# Nanobody design against a DUF402 domain-containing protein

The target was a DUF402 domain-containing protein from the Terrabacteria group.

Target sequence: MTVVKLAPGGAEVTRYPGVVVEAGAPAPWLAVEARWVNRLVELDGLRFETGDTLHEFFSPHDWFNAFAVFSPDGRLRGWYANVTHPATLDQATDPPTLYWHDLFLDVVALPGGALTVRDEDELAEANLAATDLTLHARIVATCDEILRRVSVRAFPFNHATQ

Starting nanobody, numbered sequentially along the chain: QVQLQESGGGLVMTGGSLRLSCAVSGRTLSLFGMAWFRQAPGKEREFVSGMGPSGSISYSADSVKDRFTISRDKTKNTVYLQMNSLKPEDTAVYYCAAKRPGKSYEITSSGSYAYWGQGTQVTVSS

Co-folded model of the target and the binder:
Amino acid sequence: MTVVKLAPGGAEVTRYPGVVVEAGAPAPWLAVEARWVNRLVELDGLRFETGDTLHEFFSPHDWFNAFAVFSPDGRLRGWYANVTHPATLDQATDPPTLYWHDLFLDVVALPGGALTVRDEDELAEANLAATDLTLHARIVATCDEILRRVSVRAFPFNHATQ
Amino acid sequence: QVQLQESGGGLVMTGGSLRLSCAVSGRTLSLFGMAWFRQAPGKEREFVSGMGPSGSISYSADSVKDRFTISRDKTKNTVYLQMNSLKPEDTAVYYCAAKRPGKSYEITSSGSYAYWGQGTQVTVSS
């Protein structure tokens, strides 16, 4: 499967290979395993290191995804969750293509309980509160839902209960 | 200038309830993330409960979840902390805090908050 990230404006940011896996994802959620092959990146205490395994959870209905990041020895580094349009799957391509369309806000959740909201300034600069109030309200409400799910360890943030 | 003033603290028996209020004055109230922190004698200030970007309830520390609820009344420019099933361990000075605008903020970190009230004492007796 090919996974494609789209910027908020719709432009392609990146694409990468992934393998559909069984990771306890209830229908209609899809779990995709991907490998971090880029240089080290650190985002608010969450490290992505070359050789890390990501379990990426996508929904065709919910307005977010969530990425569990594992070190090569299987230890959970933390969670990166994106507010998005619901994922779309194009089965006409070979391999099939999964698109996720980023919508500014992100959440980093670390195993020790640290919880960070990212990119509020990018959302403000997009001026959606004035130009598309319905979309703006969806984005901020979805960010709150991610935070709630983390706090009660609801799916997908109960994955890798080690 | 943003000012925060807590009220509603006091002495309460174990198992009792209190509702703390934080009156907010100044501009741009709708842009601030709001949280409650507490500090017991001899301990570091710790996160209690906070609101996410929409202003709804989104996160509480494990020690108080299911017992404490943060809420907001925009018409009164007031944030509340409803505290139920109080325990002696909840004895502390409680602070209301508002985050500064920025690229990112860690909800549970006191360093993410630029505006603080003077605090209100809560004492839970056995």

All structures and binding effects described here were predicted by computation, and none was measured.

## CDR2 and the middle of CDR3

Under S58->T, in the binder's CDR2, predicted affinity for the target went down. S58 had no steady contact with the target, and the threonine mutant could not be placed on the target with confidence. Threonine adds a methyl group close to the backbone and may have disturbed the loop, but the contacts did not explain the loss. The starting design was kept.

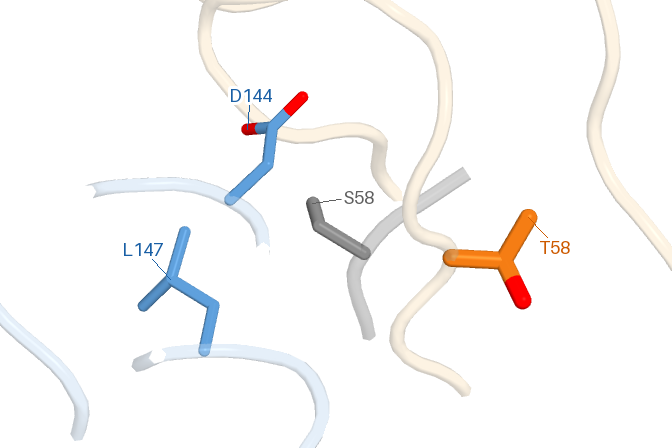
S58->T, with the old side chain in gray, the new one in orange, and target residues D144 and L147 in blue. In every panel, a dashed line is a polar contact in that particular model; a bond that most other predictions lack is treated as absent in the text.

The complex formed with the binder bearing G102->S, in CDR3, was predicted to be tighter than with the starting design. The glycine had only grazed target E120 and D121, whereas the serine's backbone hydrogen-bonded to the backbones of both. Binder P101 also came to rest against target E120, although binder I107 lost its packing on target L115. Serine is less flexible than glycine and may have held the loop in a shape suited to these bonds. This mutant became the best design so far.

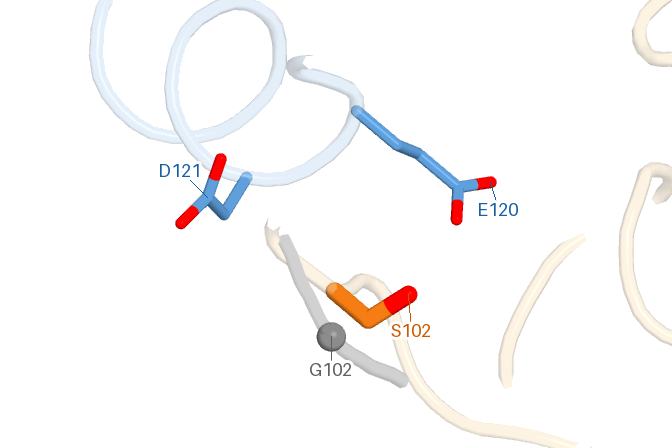
G102->S beside target E120 and D121.

P53->D, in CDR2, was computed to be unfavorable for binding. The proline had lain against V140, C143 and D144 on a target helix, and the aspartate kept only V140. Binder S54 lost its own contact with target V140, while binder Y105 gained one with target E120. A negative charge probably suited this partly nonpolar patch poorly, especially so close to target D144. Proline was retained.

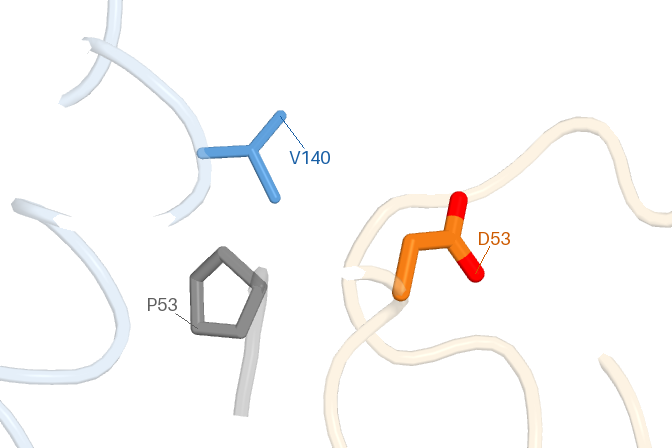
P53->D with target V140, the old binder laid onto the new pose.

With S54->F, the next position in CDR2, modelled affinity fell. The serine had fitted against target V140 and A141 and hydrogen-bonded to target D144 through both its side chain and its backbone. No reliable pose emerged for the mutant. Phenylalanine lacks the hydroxyl and may have been too large for a spot so near the helix, and the change was dropped.

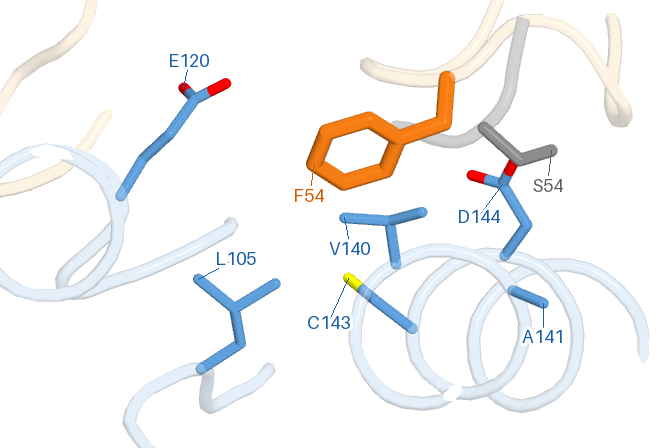
S54->F among target L105, E120, V140, A141, C143 and D144.

The binder bearing Y59->Q, also in CDR2, was expected to form a far looser complex than the best design so far. In that design, the tyrosine packed against target L147 and hydrogen-bonded to the backbone of target D144. The glutamine mutant's placement was too uncertain to read contacts from. A flexible, polar side chain was probably a poor partner for the leucine, and tyrosine stayed.

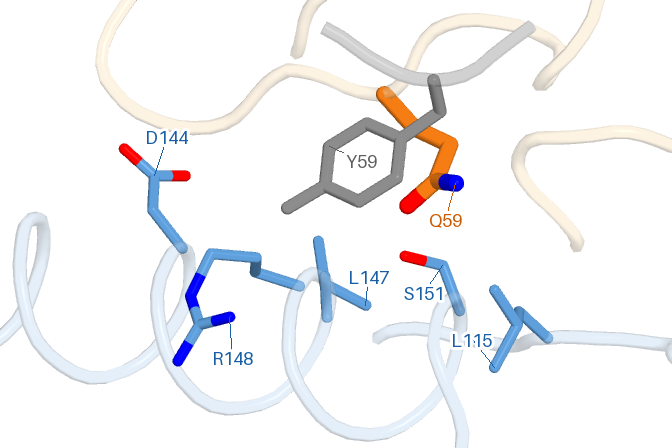
Y59->Q with target L115, D144, L147, R148 and S151.

## The three CDRs around the target's helices

F32->Q, in CDR1, had essentially no predicted effect on binding. The phenylalanine had touched target V117 and E120, while the glutamine made no lasting contact. Elsewhere, binder S54 gained packing on target D144 and binder Y105 on target E120, and binder K103 lost its packing on target D121. The ring appeared dispensable, perhaps because other residues made up for it. The change was not carried forward.

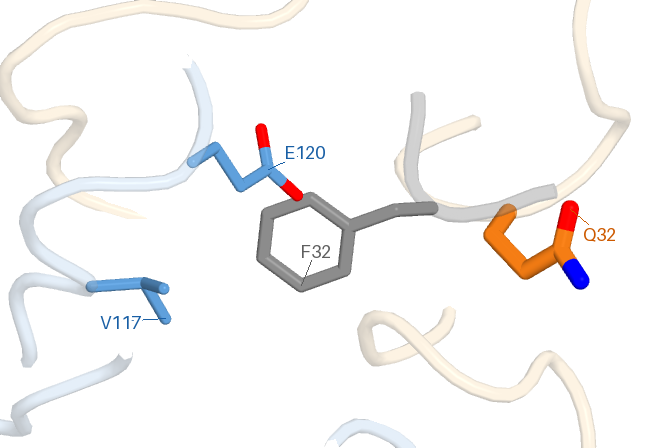
F32->Q near target V117 and E120.

Under S102->Y, in CDR3, predicted affinity dropped sharply. The serine's backbone had been bonded to those of target E120 and D121, and the tyrosine mutant yielded no trustworthy model of the complex. Backbone pairing needs a close approach between the chains, which a large aromatic side chain may have prevented. Serine remained at this position.

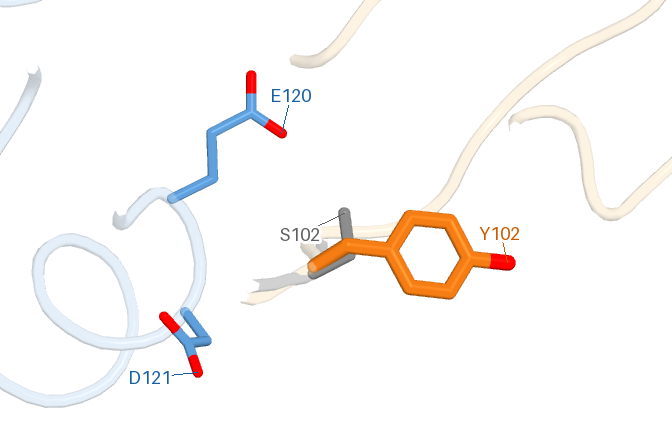
S102->Y next to target E120 and D121.

With Y59->V in CDR2, the modelled complex was about as tight as with the best design so far. Valine gave up the tyrosine's hydrogen bond to target D144 and its packing on target L147, and only brushed target S151. The backbone of binder G55, however, picked up a hydrogen bond to target D144, which may have compensated. An aromatic ring thus seemed unnecessary here, but valine brought no advantage and was not adopted.

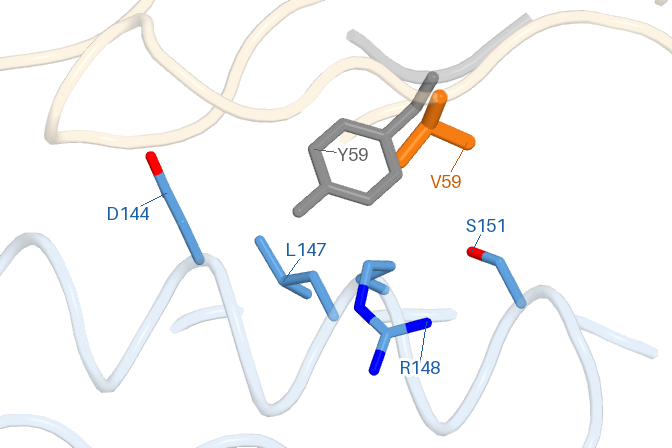
Y59->V with target D144, L147, R148 and S151.

G55->N, in CDR2, was computed to be neutral. Glycine and asparagine alike made only glancing contact with target D144. Binder Y105 gained packing on target E120 as binder F32 lost it, and binder P53 slipped off target V140. The added amide apparently found no partner at this edge of the interface, and glycine was kept.

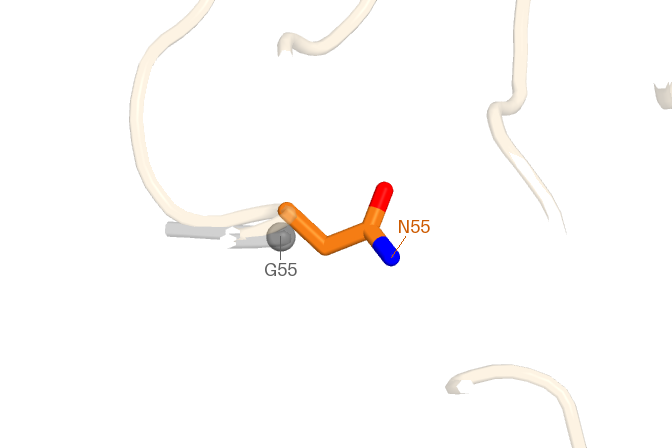
G55->N, with no target residue near enough to be drawn.

## CDR3 along the target's strand and acidic patch

Under I107->L, in CDR3, predicted affinity held steady. Both residues formed a backbone hydrogen bond with L115 on the target's strand, but leucine lost the isoleucine's side-chain packing against target V117 and L147. That loss carried no clear cost, which suggested that the backbone bond did much of the work here. The best design so far kept its isoleucine.

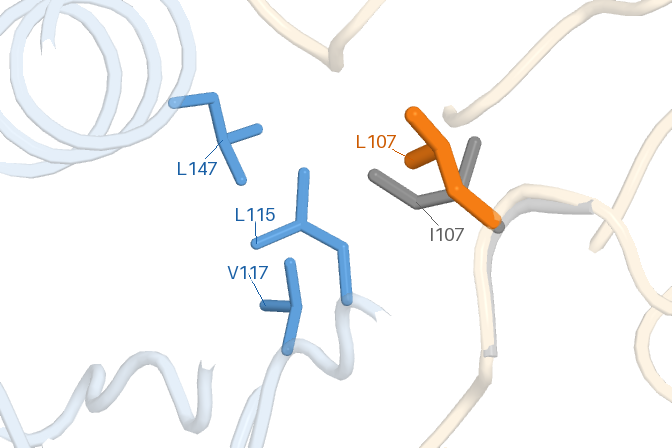
I107->L facing target L115, V117 and L147.

The complex with the binder bearing S102->N was predicted to be looser than with the best design so far. The serine's backbone bonds to target E120 and D121 gave way to faint contacts with those residues and target A124. Binder Y59 and I107 gained packing on target L115, while binder F32 lost it on target E120. Taken with glycine and tyrosine, this suggested that this CDR3 position wanted a side chain, but a small one. Serine stayed.

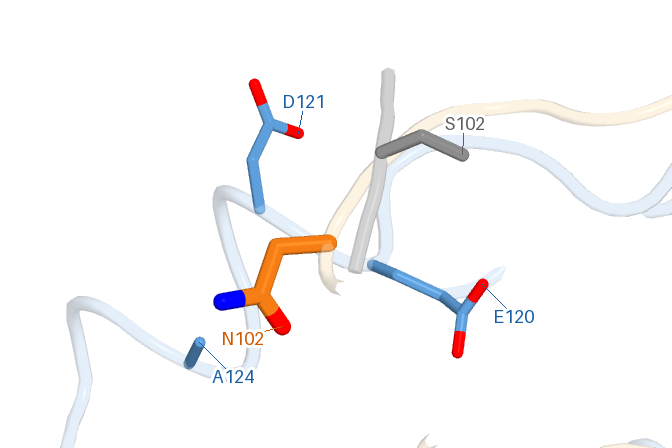
S102->N with target E120, D121 and A124.

K103->W, in CDR3, was predicted to be strongly unfavorable. Although it lay near the like charge of target R118, the lysine had formed salt bridges with target D119 and E122, packed on target D121 and paired its backbone with that of D119. The tryptophan mutant could not be positioned reliably. A bulky, neutral ring cannot make those salt bridges, which probably accounted for part of the loss, and the change was discarded.

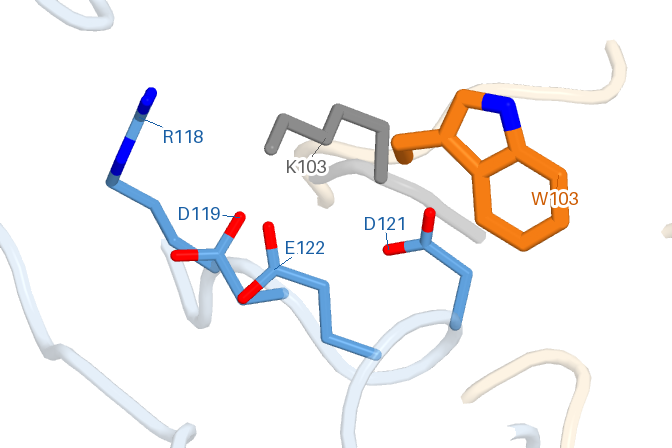
K103->W beside target R118, D119, D121 and E122.

With Y105->E, further along CDR3, computed affinity fell steeply. The tyrosine had rested on target V117 while their backbones hydrogen-bonded, and no dependable pose was found for the mutant. Glutamate would have offered the valine little nonpolar surface and brought a negative charge near target E120. Either could have contributed, and tyrosine was retained.

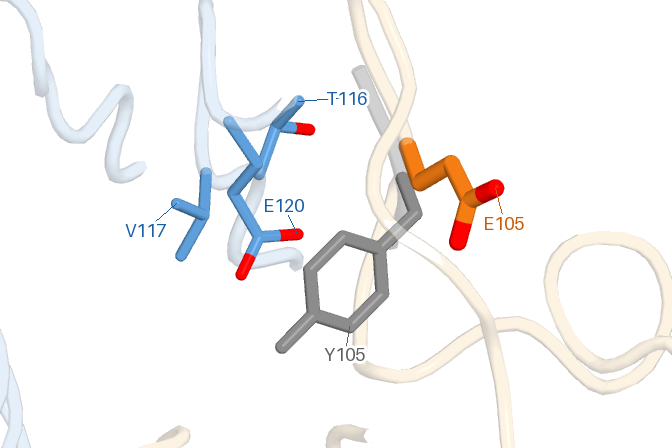
Y105->E with target T116, V117 and E120.

The binder bearing I107->M was expected to form a looser complex than the best design so far. Methionine preserved this CDR3 position's backbone bond to target L115 and its contact with target L147, but packed on target L115 in place of V117. The backbones of binder G55 and S56 gained hydrogen bonds to target D144, binder Y59 reached target L115, and binder F32 left target E120.

The contacts alone did not explain the result, since leucine had also lost target V117 without penalty. The more flexible, unbranched methionine may have cost more to hold in place. It was not kept.

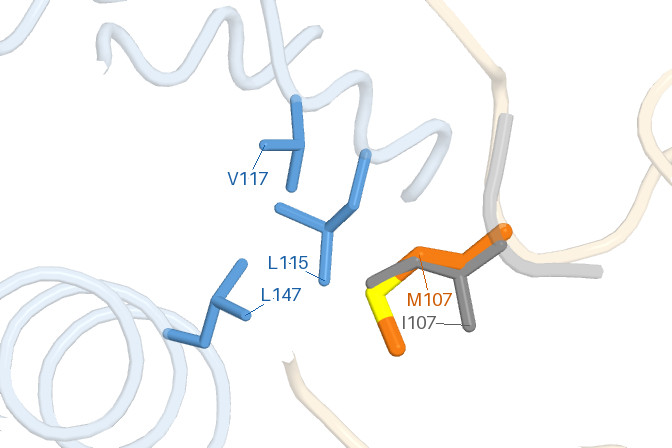
I107->M against target L115, V117 and L147.

## The CDR2 helix contact and the CDR3 salt bridges

Y59->I, in CDR2, was predicted to be favorable. Isoleucine kept the packing on target L147 and gave up the tyrosine's hydrogen bond to the backbone of target D144. That aspartate instead gained bonds from the backbone of binder G55 and from both the backbone and side chain of binder S56.

Isoleucine may have been compact enough to let the loop settle against the helix, while reaching further than valine and offering a more nonpolar surface than glutamine. This mutant, which also carried G102->S, became the best design so far.

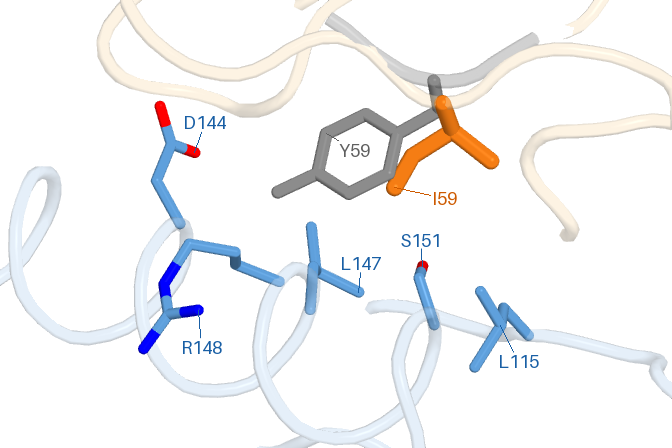
Y59->I with target L115, D144, L147, R148 and S151.

Under I57->S, also in CDR2, predicted affinity went up. The isoleucine had leaned on target D144 and R148, and the serine hydrogen-bonded to D144 instead. Binder G55 and S56 lost their bonds to that aspartate, while binder P53 gained packing on target L105. A small hydroxyl side chain plausibly suited this charged surface better than a hydrophobic one, even at the price of neighboring bonds. The change joined G102->S and Y59->I in the best design so far.

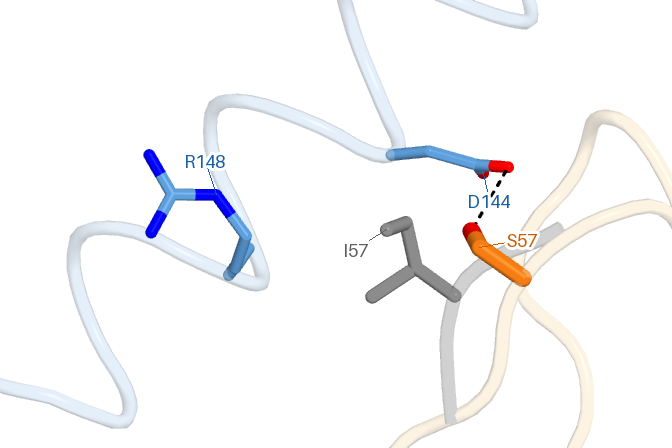
I57->S beside target D144 and R148.

With K103->G in CDR3, the modelled complex was far looser than with the best design so far. The salt bridges to target D119 and E122 and the backbone bond to D119 disappeared, leaving the glycine only skimming target E120 and D121. The loss spread along the loop: binder P101 came off target E120, and binder S102 lost its backbone pairing with target E120 and D121.

New hydrogen bonds from the backbones of binder S56 and S57 to target D144, and from binder framework residue K65 to the backbone of target S151, did not make up the difference. Since both a larger and a smaller neutral residue fared badly, the lysine's charge probably helped anchor this stretch. Lysine was kept.

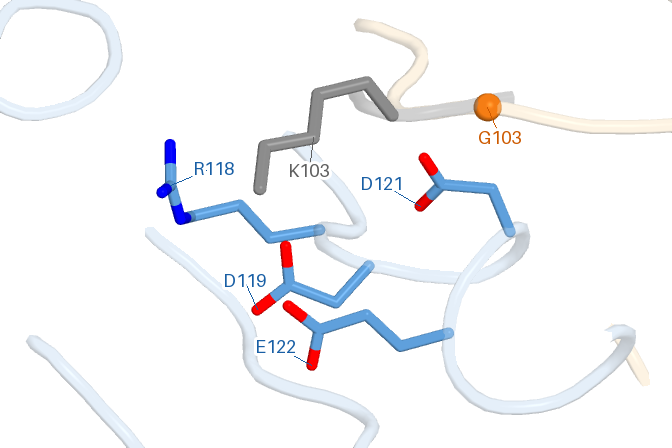
K103->G with target R118, D119, D121 and E122.

I59->Y, which restored the starting residue at this CDR2 position, was computed to be strongly unfavorable. The isoleucine had packed on target L147, but the returning tyrosine made only marginal contact with target S151, and binder P53 lost its contact with target L105. Tyrosine had reached target L147 when binder position 57 was still isoleucine, so its fit appeared to depend on the rest of the loop. Binder I59 stayed.

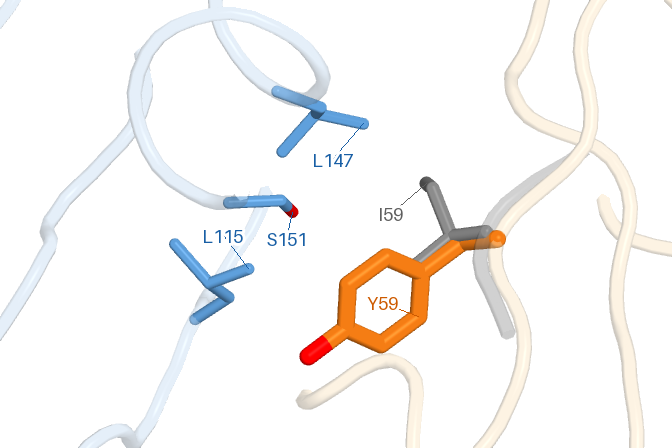
I59->Y near target L115, L147 and S151.

## The whole interface

The best design overall carried G102->S, Y59->I and I57->S. It was predicted to bind far better than the starting nanobody, with moderate confidence in the modelled interface.

Final sequence: QVQLQESGGGLVMTGGSLRLSCAVSGRTLSLFGMAWFRQAPGKEREFVSGMGPSGSSSISADSVKDRFTISRDKTKNTVYLQMNSLKPEDTAVYYCAAKRPSKSYEITSSGSYAYWGQGTQVTVSS

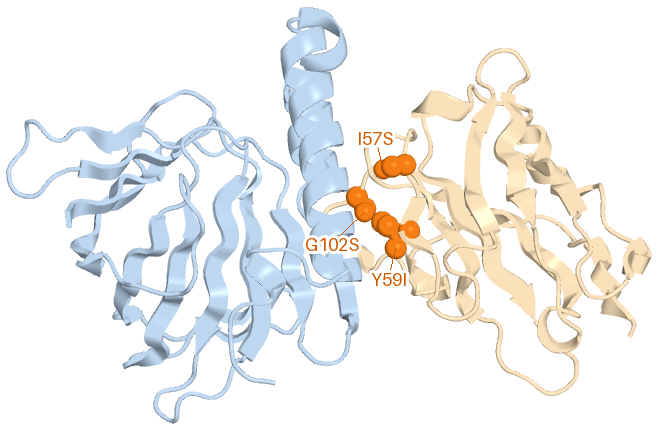
The final complex, with the target in pale blue, the binder in pale orange, and the side chains that differ from the start as orange spheres.

The predictions favored a CDR3 whose backbone paired with the target from L115 and V117 on the strand to the acidic run of D119, E120 and D121. On the binder, this went with a small serine at 102, a lysine at 103 to meet target D119 and E122, a tyrosine at 105 over target V117, and a branched hydrophobic residue, isoleucine or leucine, at 107. Binder K99 also formed a salt bridge with target E120, and binder S104 hydrogen-bonded to target D44, but neither was varied.

In CDR2, the predictions favored compact residues matched to the target helix: proline at 53 against target V140 and C143, serines at 54 and 57 bonding to target D144, and isoleucine at 59 on target L147. Binder positions 32 and 55 each tolerated the one polar replacement tried.

The binder changes they disfavored were acidic residues at 53 or 105, larger side chains at 54 or 102, loss of the lysine at 103, threonine at 58, methionine at 107 and glutamine at 59. Tyrosine at 59 was also predicted to bind less well than isoleucine, especially alongside serine at 57.